The binder covers a mostly helical surface of a Brassica protein annotated as a reverse transcriptase zinc-binding domain-containing protein. Aromatic and other nonpolar side chains mingle there with arginines and histidines, bordered by loops.

Target sequence: MVWFATLNRLPTRSRLASWDLNINKCCCLCSTEDEVRDHLFLKCRFSTQIWTLALARIDPAQTGFITWAELLSWCRFSTQAAPASLRRLLTHGMVFHLWRQRNNVLHNNVHLSPLQVFKLMDRDIRNAITARQHKRNFRGLMCLWIR

Starting binder: SKKERLARLYDKAQDVMNEYMEKVHAFVLSEDPTDEEAENFLDDFEENSKKFQDVLKEVENASPEDKEAAEILKGDFMDMMESVHELLL

Co-folded model of the target and the binder:
Amino acid sequence: MVWFATLNRLPTRSRLASWDLNINKCCCLCSTEDEVRDHLFLKCRFSTQIWTLALARIDPAQTGFITWAELLSWCRFSTQAAPASLRRLLTHGMVFHLWRQRNNVLHNNVHLSPLQVFKLMDRDIRNAITARQHKRNFRGLMCLWIR
Amino acid sequence: SKKERLARLYDKAQDVMNEYMEKVHAFVLSEDPTDEEAENFLDDFEENSKKFQDVLKEVENASPEDKEAAEILKGDFMDMMESVHELLL
Repeated sequence: MVWFATLNRLPTRSRLASWDLNINKCCCLCSTEDEVRDHLFLKCRFSTQIWTLALARIDPAQTGFITWAELLSWCRFSTQAAPASLRRLLTHGMVFHLWRQRNNVLHNNVHLSPLQVFKLMDRDIRNAITARQHKRNFRGLMCLWIR
Repeated sequence: SKKERLARLYDKAQDVMNEYMEKVHAFVLSEDPTDEEAENFLDDFEENSKKFQDVLKEVENASPEDKEAAEILKGDFMDMMESVHELLL
């Protein structure tokens, strides 16, 4: 997941505020902390609710992530119950849907709940697995994702 | 004003990033691509990167105040584009 290594450089509201543009840097998903990468994607109470739902399916011993390095390390690790291919799909889904929901709130005033966002992500993960079911490393992932 | 110019630059960078995120997501959801389809996606990605670079070139010809912010955004976006390239390889 090298793609995630650059997400610290996303033009988040906190990064834009560092340019003295007089922009409110508060996270729009929780309204209580600054919008920085590790907060938006990992530590925000909105995001952790979705992580809890997803991790309960595939790796219940993992209680979430505090740092981006911890997330990347987890994505590279593989077990029979949580293969790396499934971890990468989940991580992509989380990053995409949290970024999209942040934009929904900021630009369109659309407030989905964590459960609604989880259901959208769940549908995407199922579709991605189905599209790849002929591949060896994706056969059987549906049984692991749907429990 | 400087604030207005930088806000427009931020909005343009945001738009390119949002388009990029949607294209990557659509590629991830697609059926297993052939090598040709994967190369076509990388070509589209490079085209988007060039659009962002063209915007930053316009800012580079502006006042010194705008050049500093433009260089920061350029570096951030180039790092992101490189990481996506590595992910798809």

The binder meets this surface mainly through its first and fourth helices. Every structure here, and every gain, loss or tie, is a computational estimate and not a measurement. Each variant is compared with the template, the best design so far. Residues belong to the binder unless assigned to the target.

## Positions 24 and 25

What does V24→M/H25→E do in the first helix? It is expected to hurt badly. V24 only grazes target H92, but H25 hydrogen-bonds to target H92 and D124. The variant has no reliable docking arrangement, perhaps because glutamate repels D124.

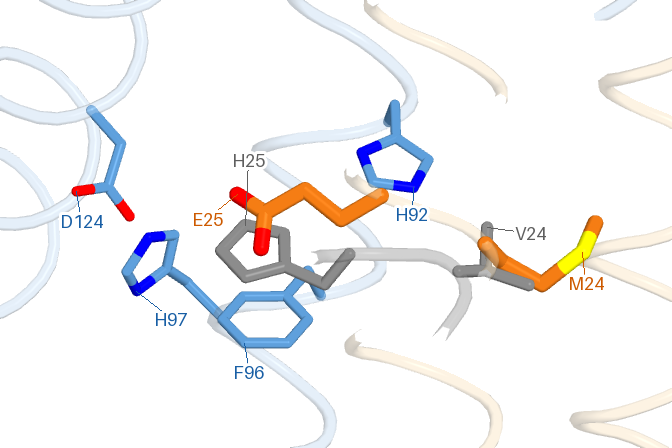
V24→M/H25→E near target H92, F96, H97 and D124, with old side chains gray, new ones orange and target residues blue. Only one of the repeated predictions is pictured each time, with dashes for its possible hydrogen bonds; the text counts only contacts that most of the models share.

## Positions 28 and 84

How does V28→E/V84→W fare? The pair is expected to hurt. V28 rests against target H92, while V84 has no lasting contact. The variant cannot be placed with confidence, and either the charge or the bulk could be responsible.

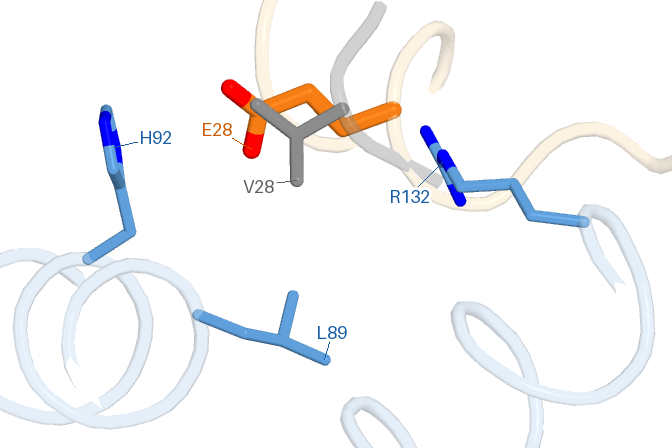
V28→E near target L89, H92 and R132.

## Positions 21 and 86

What follows from M21→H/E86→D? These changes are expected to hurt. M21 lies against target F96 and W99, whereas E86 hardly reaches the target. The binding mode becomes uncertain, possibly because polar histidine suits those rings less well than flexible methionine.

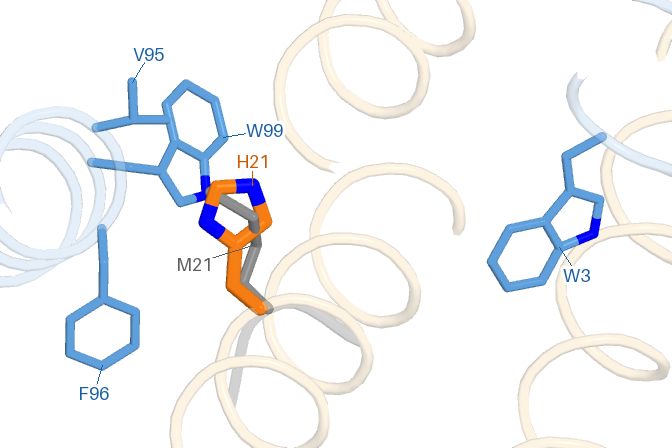
M21→H beside target V95, F96 and W99.

## Position 18

Can the first helix take N18→H? The change is expected to hurt. N18 hydrogen-bonds to target W99 and N103, and the variant finds no convincing placement. A ring may be the wrong shape for those bonds.

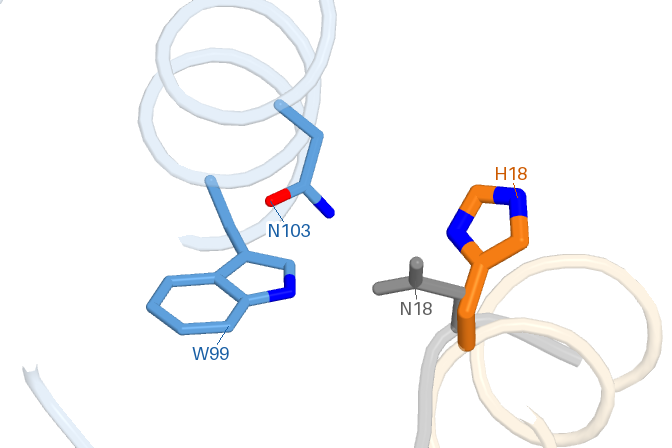
N18→H with target W99 and N103.

## Position 83

Does S83→I matter in the fourth helix? It is expected to make little difference. Serine touches target T6, while isoleucine meets target W68, T91 and V95 as the binder shifts. The new packing brings no net gain, so the template stays.

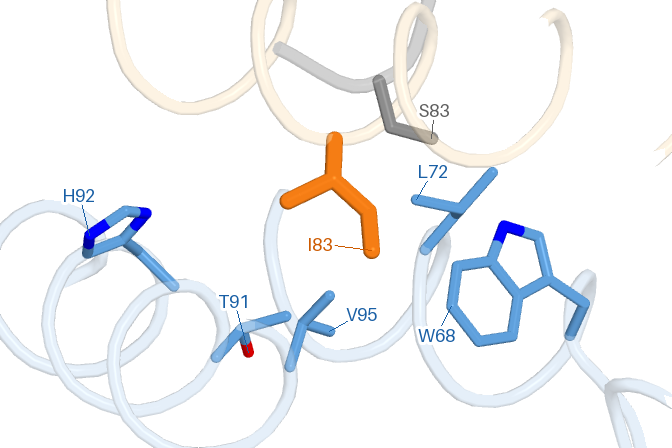
S83→I near target W68, T91 and V95, with the old binder overlaid on the new pose.

## Position 84

And V84→S? No real effect is expected, and it is not kept. Valine has no stable contact and serine merely brushes target W3, suggesting that this position contributes little.

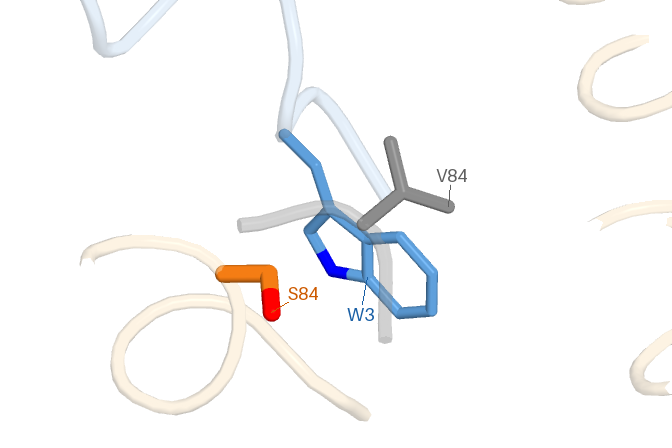
V84→S near target W3, with the old binder overlaid on the new pose.

## Positions 25 and 75

What comes of H25→Y/G75→N? It is expected to help greatly, and becomes the template. Like histidine, Y25 hydrogen-bonds to target D124 and touches F96, but in a shifted pose it also lies against target H92, G93 and H97. N75 makes no steady contact, so the larger ring is the likelier cause, though neither change is tested alone.

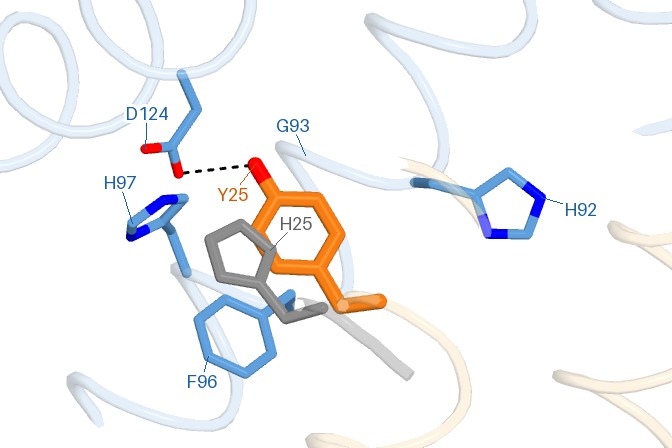
H25→Y among target H92, G93, F96, H97 and D124.

## Positions 3 and 82

Where does K3→N/E82→M leave the design? It is expected to leave things about level, and is set aside. Position 3 loses its hydrogen bond to target D20's backbone. Position 82 loses those to the backbone of target F4 and A5, but still touches F4. New bonds elsewhere may compensate.

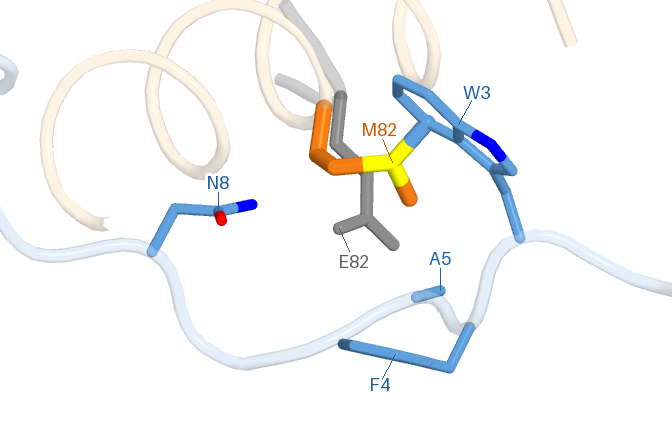
E82→M beside target W3, F4 and A5.

## Positions 10 and 87

What happens with Y10→A/L87→F? It is expected to hurt severely. Alanine still touches target L16 but cannot make tyrosine's hydrogen bonds to target R102 and the P11 backbone. L87 nestles among target W68, L72, T91, H92 and V95, whereas F87 meets W3 instead as the binder moves. Either loss could explain the result.

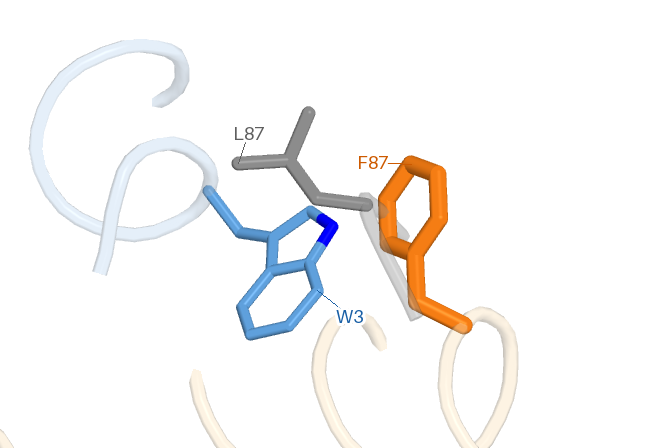
L87→F near target W3, with the old binder overlaid on the new pose.

## Position 28

What about V28→D? By itself, it is expected to hurt a great deal. Valine sits against target H92, its backbone bonded to target R132, while aspartate leaves no dependable pose. Shielding a charge from water is probably costly here, which also fits the glutamate variant.

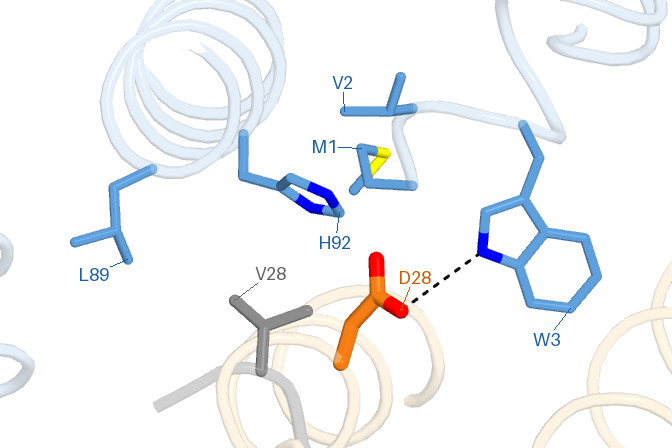
V28→D near target W3, L89 and H92.

## Positions 28 and 29

How is V28→Y/L29→W received? It is expected to hurt. Y28 keeps valine's contacts and adds target L89, while W29 spreads from target D124 to L89, G93, F96 and A128. But the binder shifts, and Y10, Q14 and E22 lose contacts. The bulky rings may push the rest of the helix out of place.

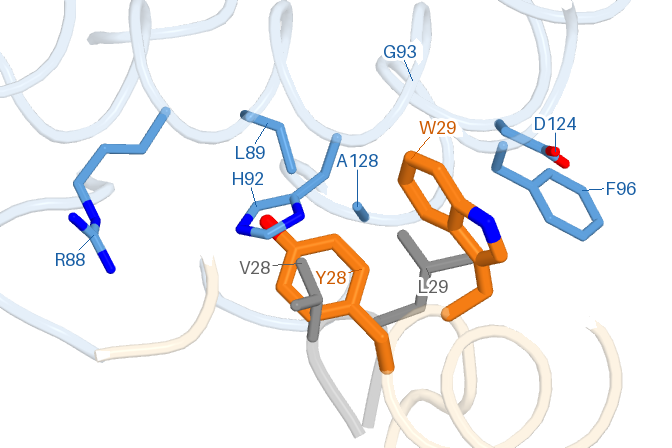
V28→Y/L29→W among target L89, H92, F96, D124 and A128.

## Positions 14 and 79

What is the effect of Q14→E/D79→E? The pair is expected to help, and joins the template. Q14 leans on target W99, whereas E14 forms a salt bridge with target R102 and a hydrogen bond with H107. Position 79 switches its salt bridge from target R9 to R37. Acids plausibly suit these basic surroundings, but the credit cannot be divided.

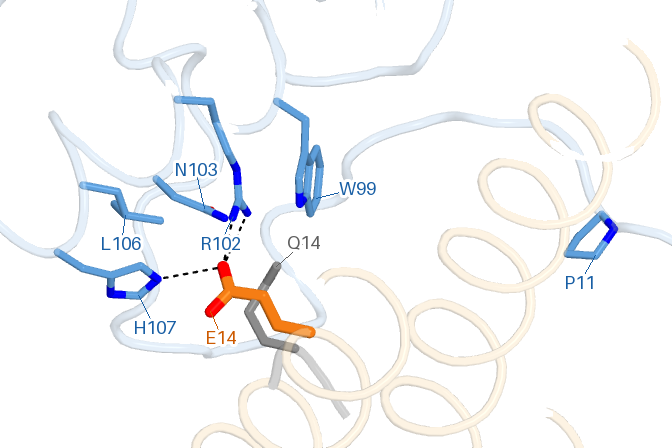
Q14→E near target W99, R102 and H107.

## Positions 14 and 77

How does E14→L/F77→L compare? It is expected to hurt considerably. L14 touches target W99 and H107 but cannot pair with R102's charge. F77 lies on target W99, while the smaller L77 only skims P11. Both losses may count.

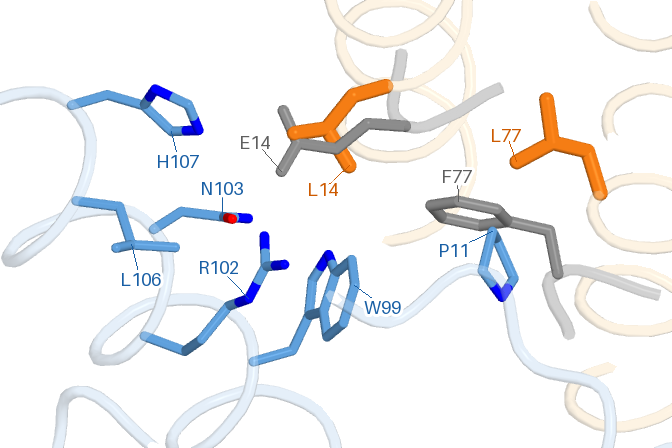
E14→L/F77→L with target P11, W99, R102 and H107.

## Positions 14 and 87

What does E14→A/L87→K bring? This variant is expected to hurt heavily. Alanine removes the acid facing target R102 and H107, and lysine puts a charge where leucine fits among target W68, L71, L72 and T91. No trustworthy pose emerges, and either change might be enough.

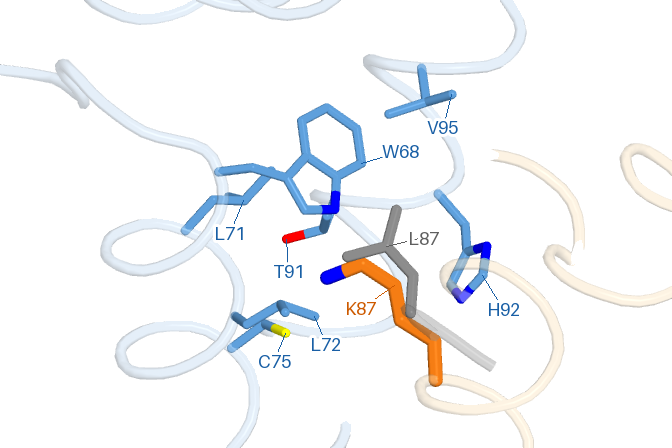
L87→K among target W68, L71, L72 and T91, with the variant overlaid on the earlier design's pose.

## Position 18 again

Does N18→D alter anything? It is expected to be neutral, and the template stands. Aspartate keeps asparagine's hydrogen bonds to target W99 and N103. Set beside the histidine result, this suggests that shape matters more than charge here.

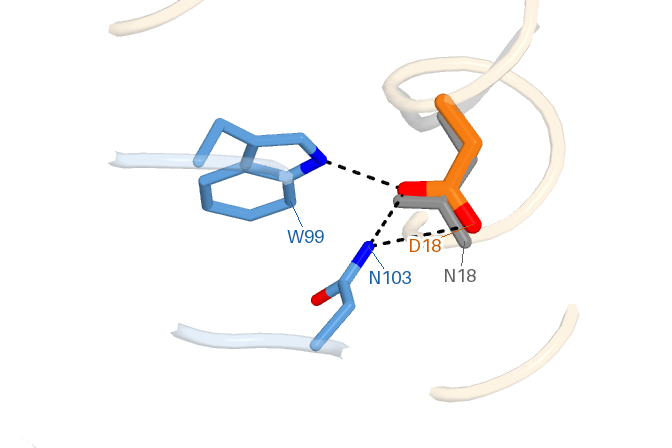
N18→D with target W99 and N103.

## Position 50

What does K50→P do in the third helix? It is expected to help, and is carried forward. Neither residue has a steady target contact. Elsewhere, D76 gains contact with target L10 and P11, while E79 loses its salt bridge to target R37. The contacts do not explain the improvement.

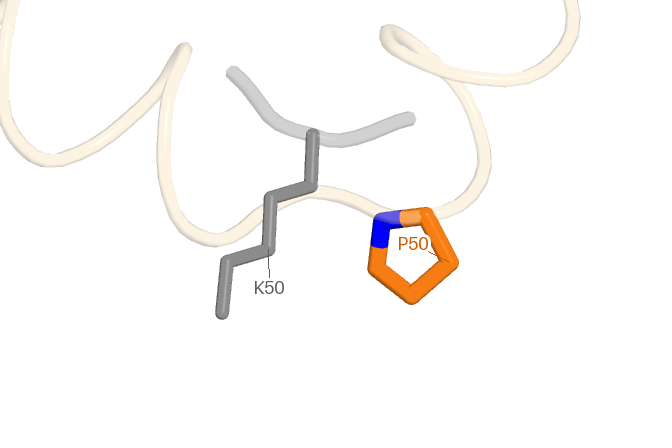
K50→P, with the old binder overlaid on the new pose and no target residue close enough to draw.

## Positions 7 and 72

How does A7→I/I72→F turn out? Little change is expected, so it is not adopted. Position 7 stays clear of the target. F72 keeps isoleucine's contact with target W19 but drops R15, which E68 now engages, perhaps evening things out.

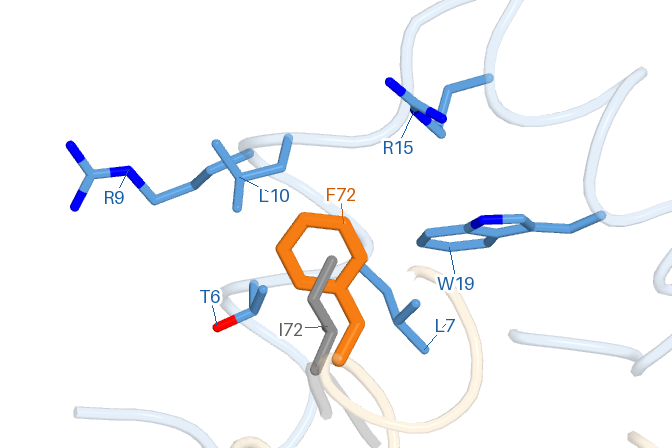
I72→F near target R15 and W19.

## Positions 17 and 88

What results from M17→I/L88→S? It is expected neither to help nor to hurt, and the template is retained. I17 rests on target W99 as methionine does, and S88 replaces leucine's packing on target H92 with a hydrogen bond. Both positions seem to allow some latitude.

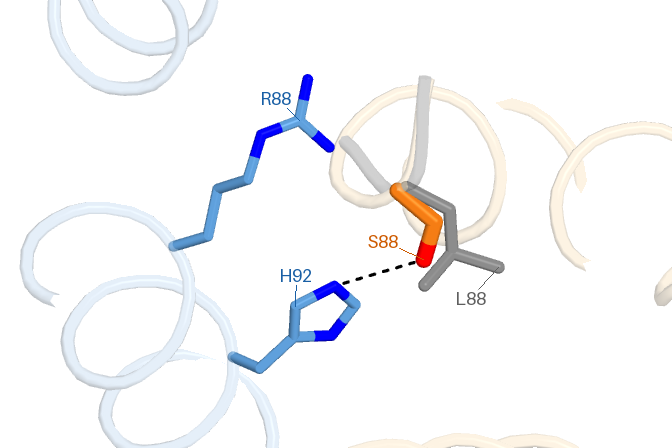
L88→S beside target R88 and H92.

## What the target asks of a binder

The best design carries Q14→E/H25→Y/K50→P/G75→N/D79→E and is predicted to be far better than the start, with a confidently modelled interface.

Final binder: SKKERLARLYDKAEDVMNEYMEKVYAFVLSEDPTDEEAENFLDDFEENSPKFQDVLKEVENASPEDKEAAEILKNDFMEMMESVHELLL

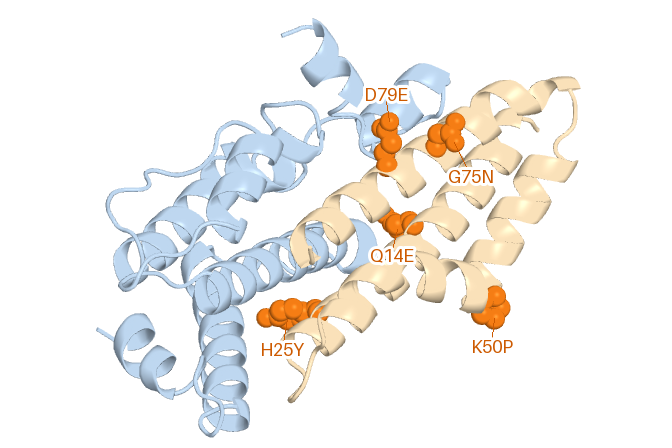
The final complex, with the target pale blue, the binder pale orange and the changed side chains as orange spheres.

Along the first helix, the predictions favor tyrosine at 25, lying across target H92, F96 and H97 and bonding to D124. They favor an acid at 14 facing target R102 and H107, and a compact hydrogen-bonding residue, asparagine or aspartate, at 18. Y10 is worth keeping for its bonds to target P11 and R102, as are nonpolar M21 against target W99 and the modestly sized V28 and L29.

On the fourth helix, they favor leucine at 87 in the nonpolar pocket around target W68 and L72. I72 and L73 cover target W19, F77 and M80 meet target P11, and D76 pairs with target R15. Proline at 50 is favored for reasons that remain unclear.

The clearest things to avoid are aspartate at 28 and histidine at 18, each tested alone. Paired changes also warn, less decisively, against an acid at 25, histidine at 21, large rings at both 28 and 29, stripping the polar groups from 10 or 14, and lysine or phenylalanine at 87.